# Designing a minibinder for a bacterial anticodon-binding domain-containing protein

Target, an anticodon-binding domain-containing protein from bacteria: MVEKYHDDKGIIWPESVAPYQVHLIGLDLKDKSIKSKVFKVYKELLDKNVDVLFDDREEVTAGEKFADADLIGIPIRLVVSKRTDNQVEFKKRTDKKTELLALDDIIGRL

Starting minibinder: SRERERLVRRIEEKLERLEKEAKGYSKVEQRLFKIQKHRIKKLIKRGGASPKELKRTLRELERGGKKNASAVLKAMARAIVELYEALQ

Predicted starting complex, target first:
Amino acid sequence: MVEKYHDDKGIIWPESVAPYQVHLIGLDLKDKSIKSKVFKVYKELLDKNVDVLFDDREEVTAGEKFADADLIGIPIRLVVSKRTDNQVEFKKRTDKKTELLALDDIIGRL
Amino acid sequence: SRERERLVRRIEEKLERLEKEAKGYSKVEQRLFKIQKHRIKKLIKRGGASPKELKRTLRELERGGKKNASAVLKAMARAIVELYEALQ
């Protein structure tokens, strides 16, 4: 059913057949402020009917979460961490660059 | 309540049985299952979801489990949204 692209890290889903539109990754989740921010992002995505895979595991390293994201290959990755402050990292699976954007700007691109 | 606690245990047991079956799924499907299982377990343990909502979750997982990997993962995704909304 699914025609796949891939690279040396995993699958790259075409957006039309991806199982989720967005892979939301929370880092530094033991910090309550960061946890609150990422759950706010999650809620807003759900309210906009975005299909989101939310990785909220607290006992998994950032590296492991990124490796899982590459393997799963969801087309858009969002990251909330201590480094993002009040913004969100946005990256397309196929792009090498990440962008730091306000949530409203991200919602406009979806 | 005792009913709520029993339903939580039943959902956890169902998730473990589904995970055992998931060893036959693709590597991607297994990773999706692992992430989604974690989400469901956190949501059902928080309290606040009623026995009615927990029964719905269990039924969704059972129905998906009778079909295939895609059906299981879709059932888990639906259950997560419903449980999350119930806790708001």

All structures here are computed, and each binding outcome is a prediction drawn from them rather than a measurement.

## Helix 4 of the binder

Under L87Q, predicted affinity for the target goes up sharply. Neither leucine nor glutamine at this helix 4 position holds a target contact, so the effect is probably indirect. Elsewhere, binder Glu29 gains a hydrogen bond to target Ser16 and binder Leu32 trades target Tyr20 for Val17, while binder Val28 and Ala77 lose some packing. This design becomes the parent sequence.

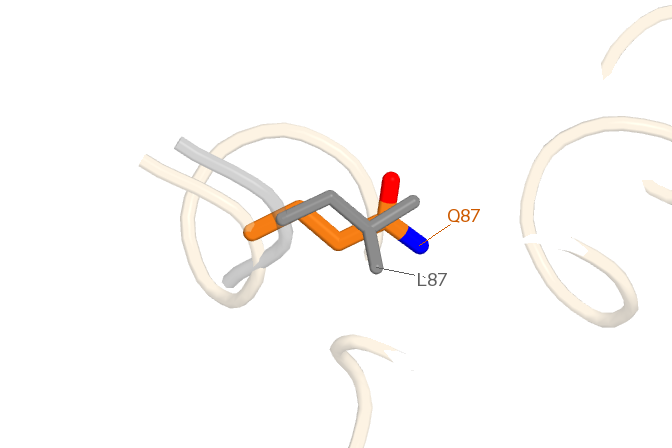
L87Q, with no target residue near enough to draw; close-ups show the old side chain in gray, the new in orange and target residues in blue. The close-ups each come from a single predicted structure, whose polar contacts are dashed; the text follows the consensus of the predictions, so the two can differ.

Per the model, binding after V81A moves upward relative to the parent sequence. Position 81 in helix 4 has no lasting target contact with either side chain. The Glu29 hydrogen bond and some packing by binder Leu32 and Arg39 actually disappear, so the contacts do not explain the gain. V81A is carried forward alongside L87Q.

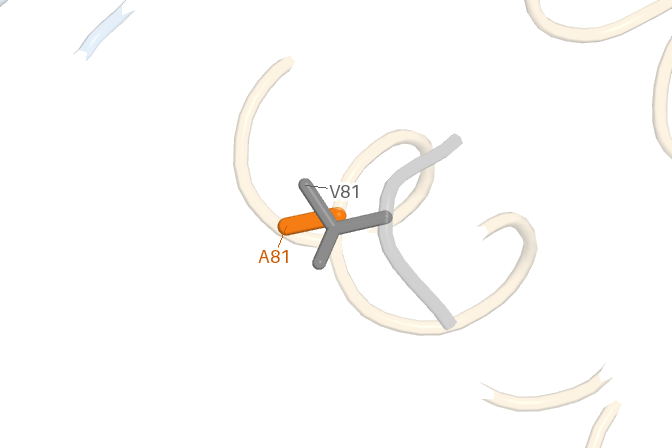
V81A, with no target residue within drawing distance.

## Helix 2 and the residues leading into it

Upon R39A, the complex is predicted to form far less readily. Binder Arg39, in helix 2, hydrogen-bonds to target Tyr42, lies against Tyr42 and Phe54, and forms a salt bridge with Asp56. Alanine has neither the reach nor the charge for this, which may be why the design finds no reliable binding position. Arg39 stays.

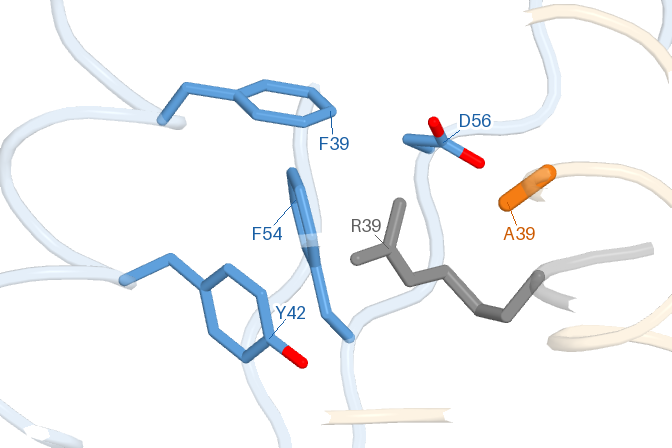
R39A beside target Phe39, Tyr42, Phe54 and Asp56.

For the E29Y+R31W+H38R variant, predicted affinity declines steeply. In the parent sequence, Glu29 has no stable contact, Arg31 pairs with target Asp68 and rests on Ile72, and His38 hydrogen-bonds to target Asp56 while touching Arg57. The variant cannot be placed with confidence. Tryptophan may crowd the site, or the new arginine may repel target Arg57, but no single substitution can be blamed. None is kept.

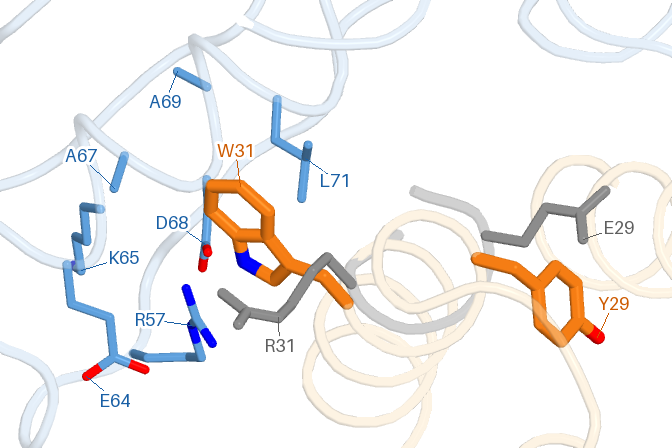
R31W and E29Y laid onto the parent pose, near target Glu64, Asp68 and Leu71.

R31K is predicted to be unfavorable for binding the target. Lysine keeps the salt bridge to target Asp68 and the packing against Asp68 and Ile72, and it adds a bridge to Glu64. These contacts do not account for the decline, and they show that an extra charge pair need not improve a design. The parent sequence is unchanged.

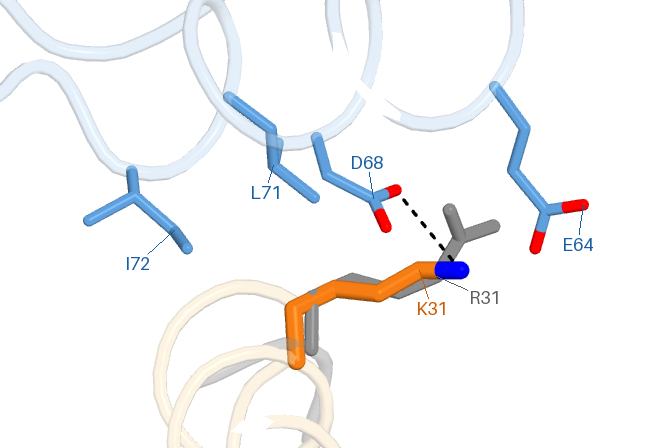
R31K with target Glu64, Asp68, Leu71 and Ile72.

Under S26W+V28I+A77W, predicted affinity goes down sharply. Beforehand, binder Ser26 sits in a loop without target contacts, Val28 nestles against target Leu71 and Ile72, and Ala77 in helix 4 only grazes target Tyr20. All three side chains grow, and no dependable complex emerges. Crowding is plausible, though its source is unresolved, and the design is dropped.

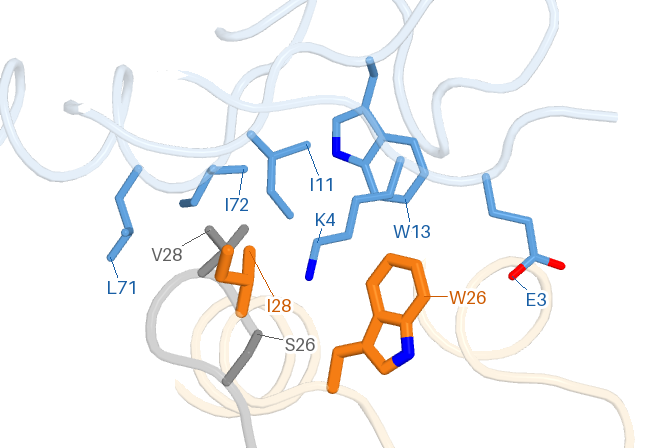
V28I and S26W near target Ile11, Trp13, Leu71 and Ile72.

Per the model, binding after V28I alone moves far below that of the parent sequence. Isoleucine meets the same target residues as valine, Leu71 and Ile72, and binder Gln36 and Arg39 even gain packing. The contacts offer no explanation, although this hydrophobic spot may have little room for an extra carbon. Val28 is retained.

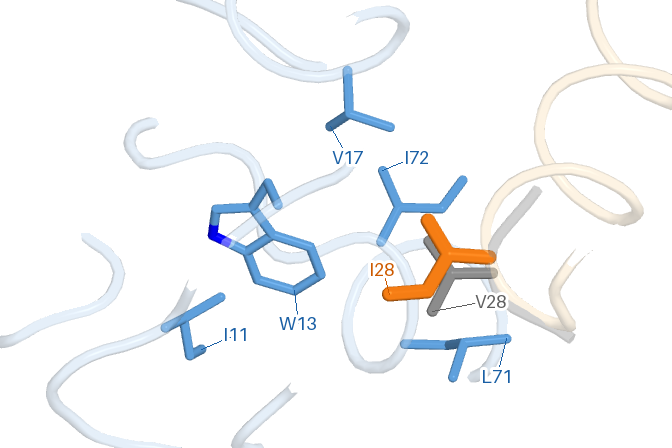
V28I among target Ile11, Trp13, Val17, Leu71 and Ile72.

Upon K27Y+R39Y+K42N, the modelled complex forms much less readily. The substitutions replace binder Lys27, which leans on target Leu71, and remove the salt bridges from Arg39 to target Asp56 and from Lys42 to Asp56 and Glu58. The binding position becomes uncertain. Given R39A, losing the arginine could be enough, but the other substitutions may contribute. The design is set aside.

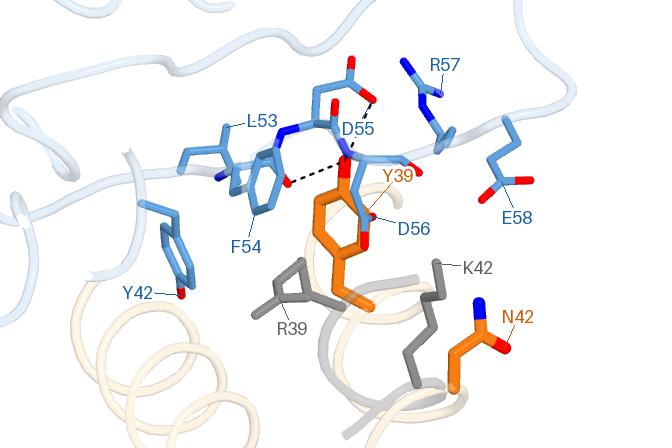
R39Y and K42N facing target Tyr42, Phe54, Asp56 and Glu58.

For the E29I+R31V+K42A variant, predicted affinity holds about steady. Position 29 remains without a stable contact, and Val31 still packs against target Asp68 and Ile72 but has no charge to pair. Ala42 gives up the lysine's bridges to target Asp56 and Glu58, along with its potentially repulsive approach to Lys35. The salt bridges at 31 and 42 thus appear dispensable in this combination, perhaps offset by new packing from binder Leu32 and Gln36. The parent sequence stays.

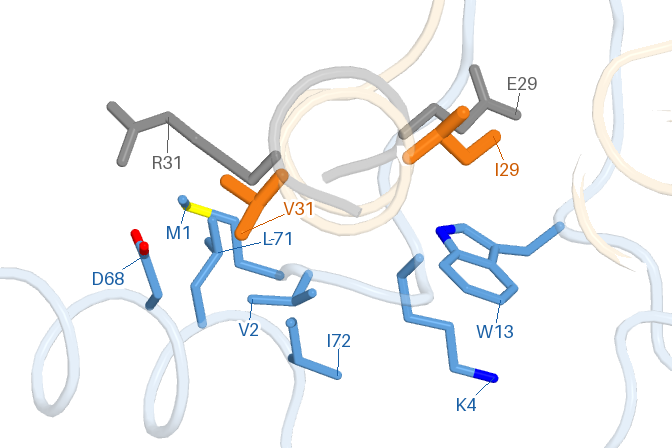
R31V and E29I near target Trp13, Asp68, Leu71 and Ile72.

R39L is strongly unfavorable for binding in the prediction, and the design has no trustworthy placement. Leucine could in principle cover target Tyr42 and Phe54, but it can supply neither the hydrogen bond to Tyr42 nor the charge for Asp56. Hydrophobic bulk alone seems insufficient here, and Arg39 remains.

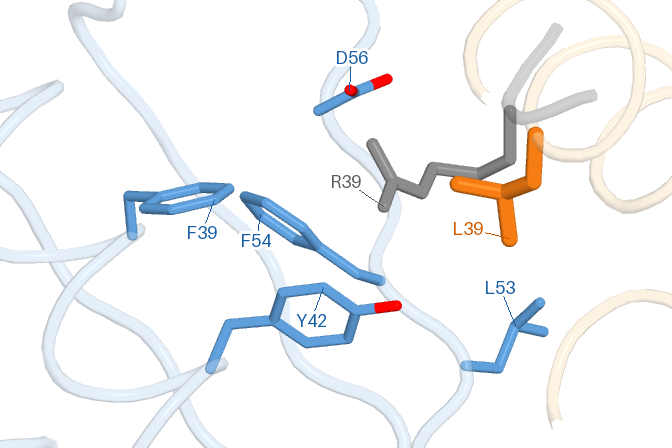
R39L against target Tyr42, Leu53, Phe54 and Asp56.

Under G24V+E29M+K42N, modelled affinity drops steeply, and no convincing complex forms. Binder Gly24, in helix 1, and Glu29 have no lasting target contacts in the parent sequence, while Lys42 pairs with target Asp56 and Glu58. Since an earlier design tolerates losing those bridges, a disturbed backbone at the glycine is one possibility, though it is not tested alone. None of the three is adopted.

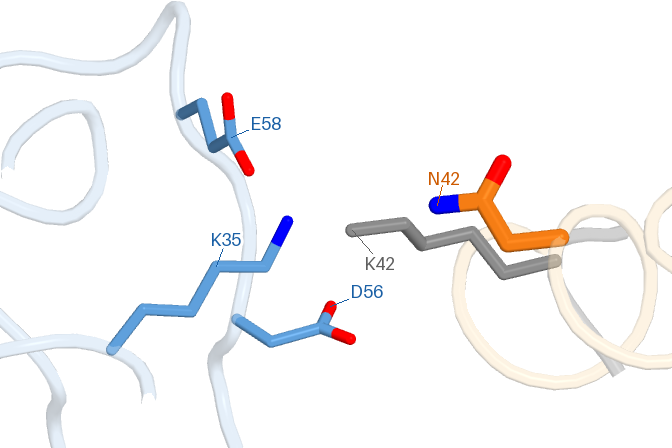
K42N near target Lys35, Asp56 and Glu58.

Per the model, I35S moves binding far downward from the parent sequence. Binder Ile35, midway along helix 2, lies on target strand residues Leu53 and Asp55. Small, polar serine probably cannot fill that space, and the design no longer docks reliably. Ile35 is kept.

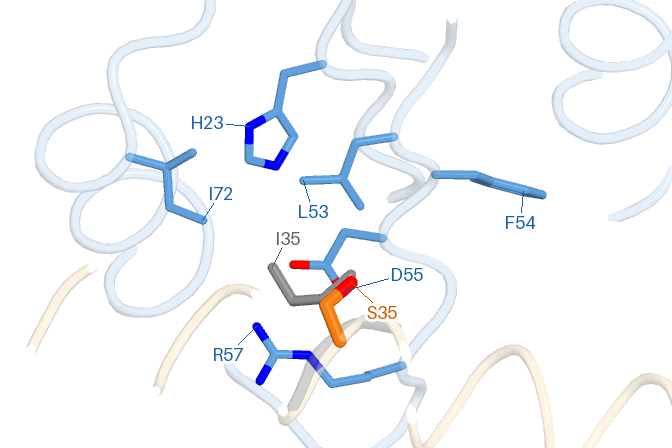
I35S laid onto the parent pose, with target His23, Leu53, Asp55 and Ile72.

Upon S26A, the complex is expected to form far less readily, and its arrangement is uncertain. Binder Ser26 holds no target contact, so no lost interaction with the target explains this. Serine just before a helix often caps it by hydrogen-bonding to the backbone. Neither alanine nor the earlier tryptophan can do that, so the start of helix 2 may suffer. Ser26 stays.

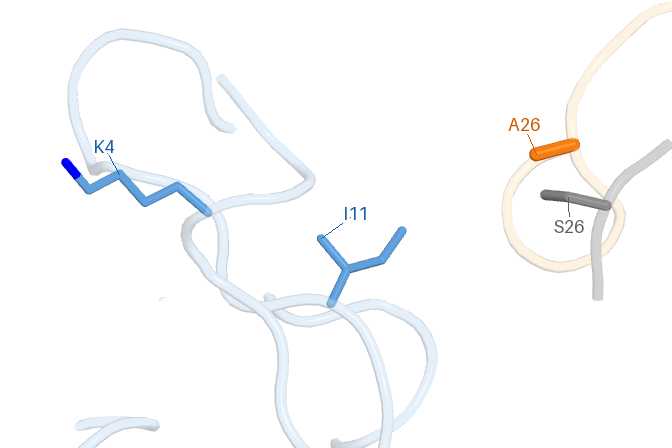
S26A near target Lys4 and Ile11.

## The packing faces of helices 2 and 4

For the R31I+L32I+K42S variant, predicted affinity improves. Ile31 gives up the salt bridge to target Asp68 but packs against Asp68, Leu71 and Ile72. Ile32 reaches target Val17 and Ile72 as well as Leu53, which leucine already touches. Ser42 leaves behind both the acidic partners and the nearby positive charge of target Lys35.

Elsewhere, binder Glu29 regains its hydrogen bond to target Ser16, Gln36 packs on Leu53, and Val28 loses Leu71. Broader coverage of the hydrophobic patch is a reasonable explanation, but the credit belongs to the three substitutions together. This design becomes the parent sequence.

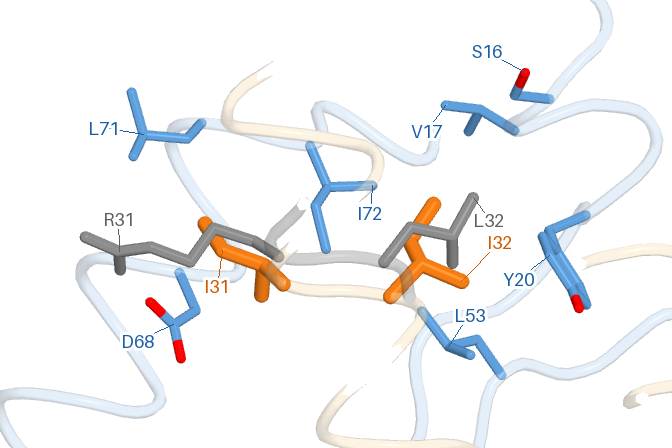
L32I and R31I against target Val17, Leu53, Asp68, Leu71 and Ile72.

Y84A is predicted to be unfavorable. Binder Tyr84 extends from helix 4 onto the target helix that carries Tyr42 and Leu46, whereas alanine only brushes them. Target Leu71 also passes from binder Ile31 to Val28. Losing the ring's broad packing surface probably accounts for the decline, and Tyr84 is retained.

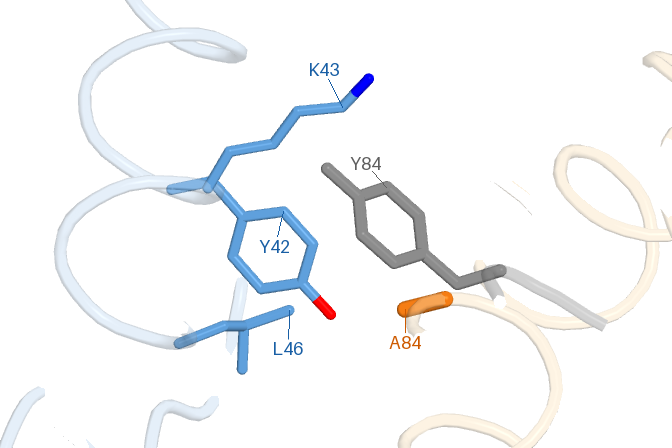
Y84A opposite target Tyr42, Lys43 and Leu46.

Under E29S+I35Y+L73M, predicted affinity goes down by a wide margin, with no credible docking arrangement. In the parent sequence, Glu29 and helix 4 residue Leu73 both contact target Ser16, and Ile35 covers target Leu53 and Asp55. Tyrosine may be too large where serine seems too small, but changes around target Ser16 could also matter. The design is discarded.

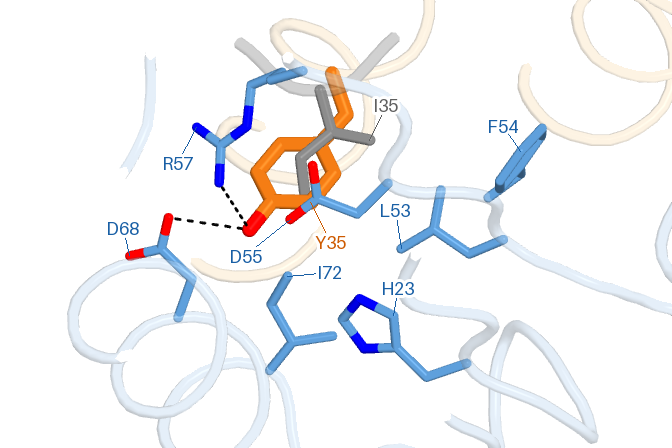
I35Y near target His23, Leu53, Asp55 and Arg57.

## The middle of helix 2

Per the model, binding after Q36M moves sharply downward. Binder Gln36 hydrogen-bonds to target Tyr20 and touches Leu53; methionine packs against both but loses the hydrogen bond. Binder Glu29 and Leu73 also lose their respective hydrogen bond and packing with target Ser16, and Ile32 leaves Val17, although Tyr84 gains Lys43. The glutamine amide may help hold the binder against this target loop, and it stays.

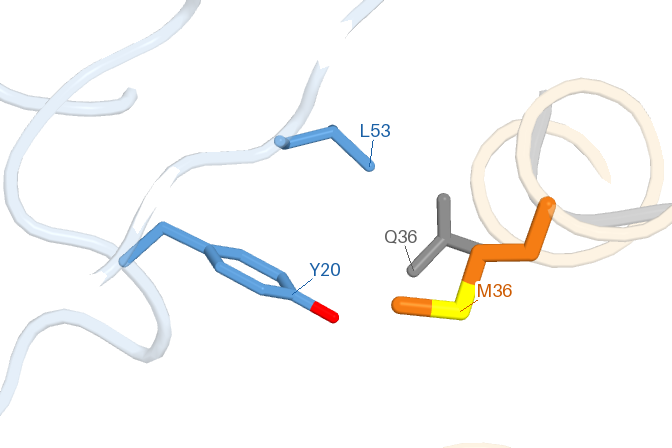
Q36M with target Tyr20 and Leu53.

Upon R39A, now made in the current parent sequence, the modelled complex again forms far less readily. This time the binder can be placed, but alanine merely grazes target Asp56, and the arginine's contacts with Tyr42 and Phe54 vanish. Binder Ile32, Leu73 and Tyr84 each lose a packing partner, while Tyr84 picks up target Phe39 and binder Glu85 approaches the like charge of target Asp47. Arg39 appears to steady the wider interface and is kept.

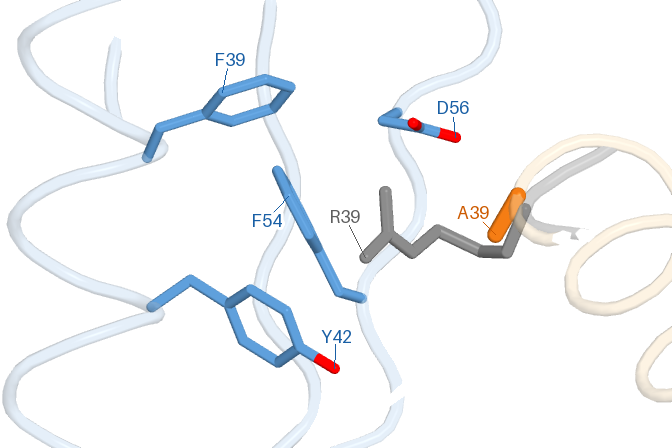
R39A in the current parent sequence, with target Phe39, Tyr42, Phe54 and Asp56.

For the R39I variant, predicted affinity declines steeply. Isoleucine touches target Asp56 without pairing with its charge, and it makes none of the arginine's contacts with Tyr42 or Phe54. Binder Leu73 also loses target Ser16. As with the other replacements here, the missing ingredient seems to be a long side chain with a charged, hydrogen-bonding tip. The substitution is not adopted.

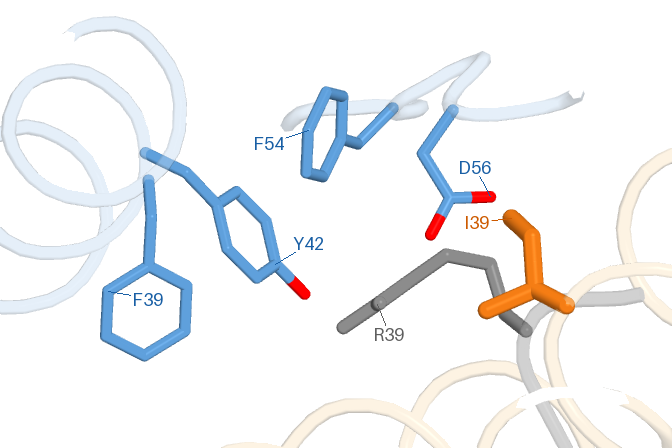
R39I beside target Phe39, Tyr42, Phe54 and Asp56.

## What this target wants from a binder

The best design carries R31I+L32I+K42S+V81A+L87Q and is predicted to bind far better than the start, with a confidently modelled interface.

Its sequence: SRERERLVRRIEEKLERLEKEAKGYSKVEQIIFKIQKHRIKSLIKRGGASPKELKRTLRELERGGKKNASAVLKAMARAIAELYEAQQ

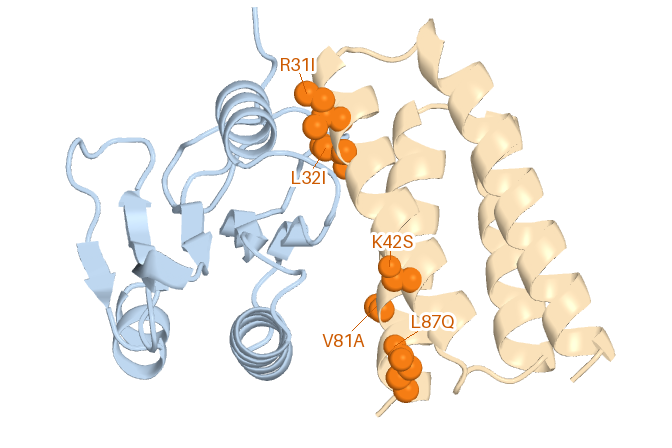
The whole final complex, with the target in pale blue, the binder in pale orange and side chains that differ from the start as orange spheres.

The predictions favor an interface carried by binder helix 2. At one end, they favor compact, branched hydrophobic side chains: Val28, Ile31 and Ile32 over target Val17, Leu53, Leu71 and Ile72, followed by Ile35 on Leu53 and Asp55. Further along, they favor specific polar partners: Gln36 for target Tyr20, and Arg39 for Tyr42, Phe54 and Asp56. Binder His38 also bonds to Asp56, though it is never varied alone.

Helix 4 adds the ring of Tyr84 against target Tyr42 and Leu46. Away from direct contact, the predictions prefer Ser26, Ala81 and Gln87, perhaps for their effects on the binder's shape.

The predictions argue against replacing Arg39 with an uncharged residue, removing the amide at 36, enlarging Val28, or shrinking Ile35 or Tyr84. They give little reason to pursue salt bridges at 31 and 42, since the best design does without them.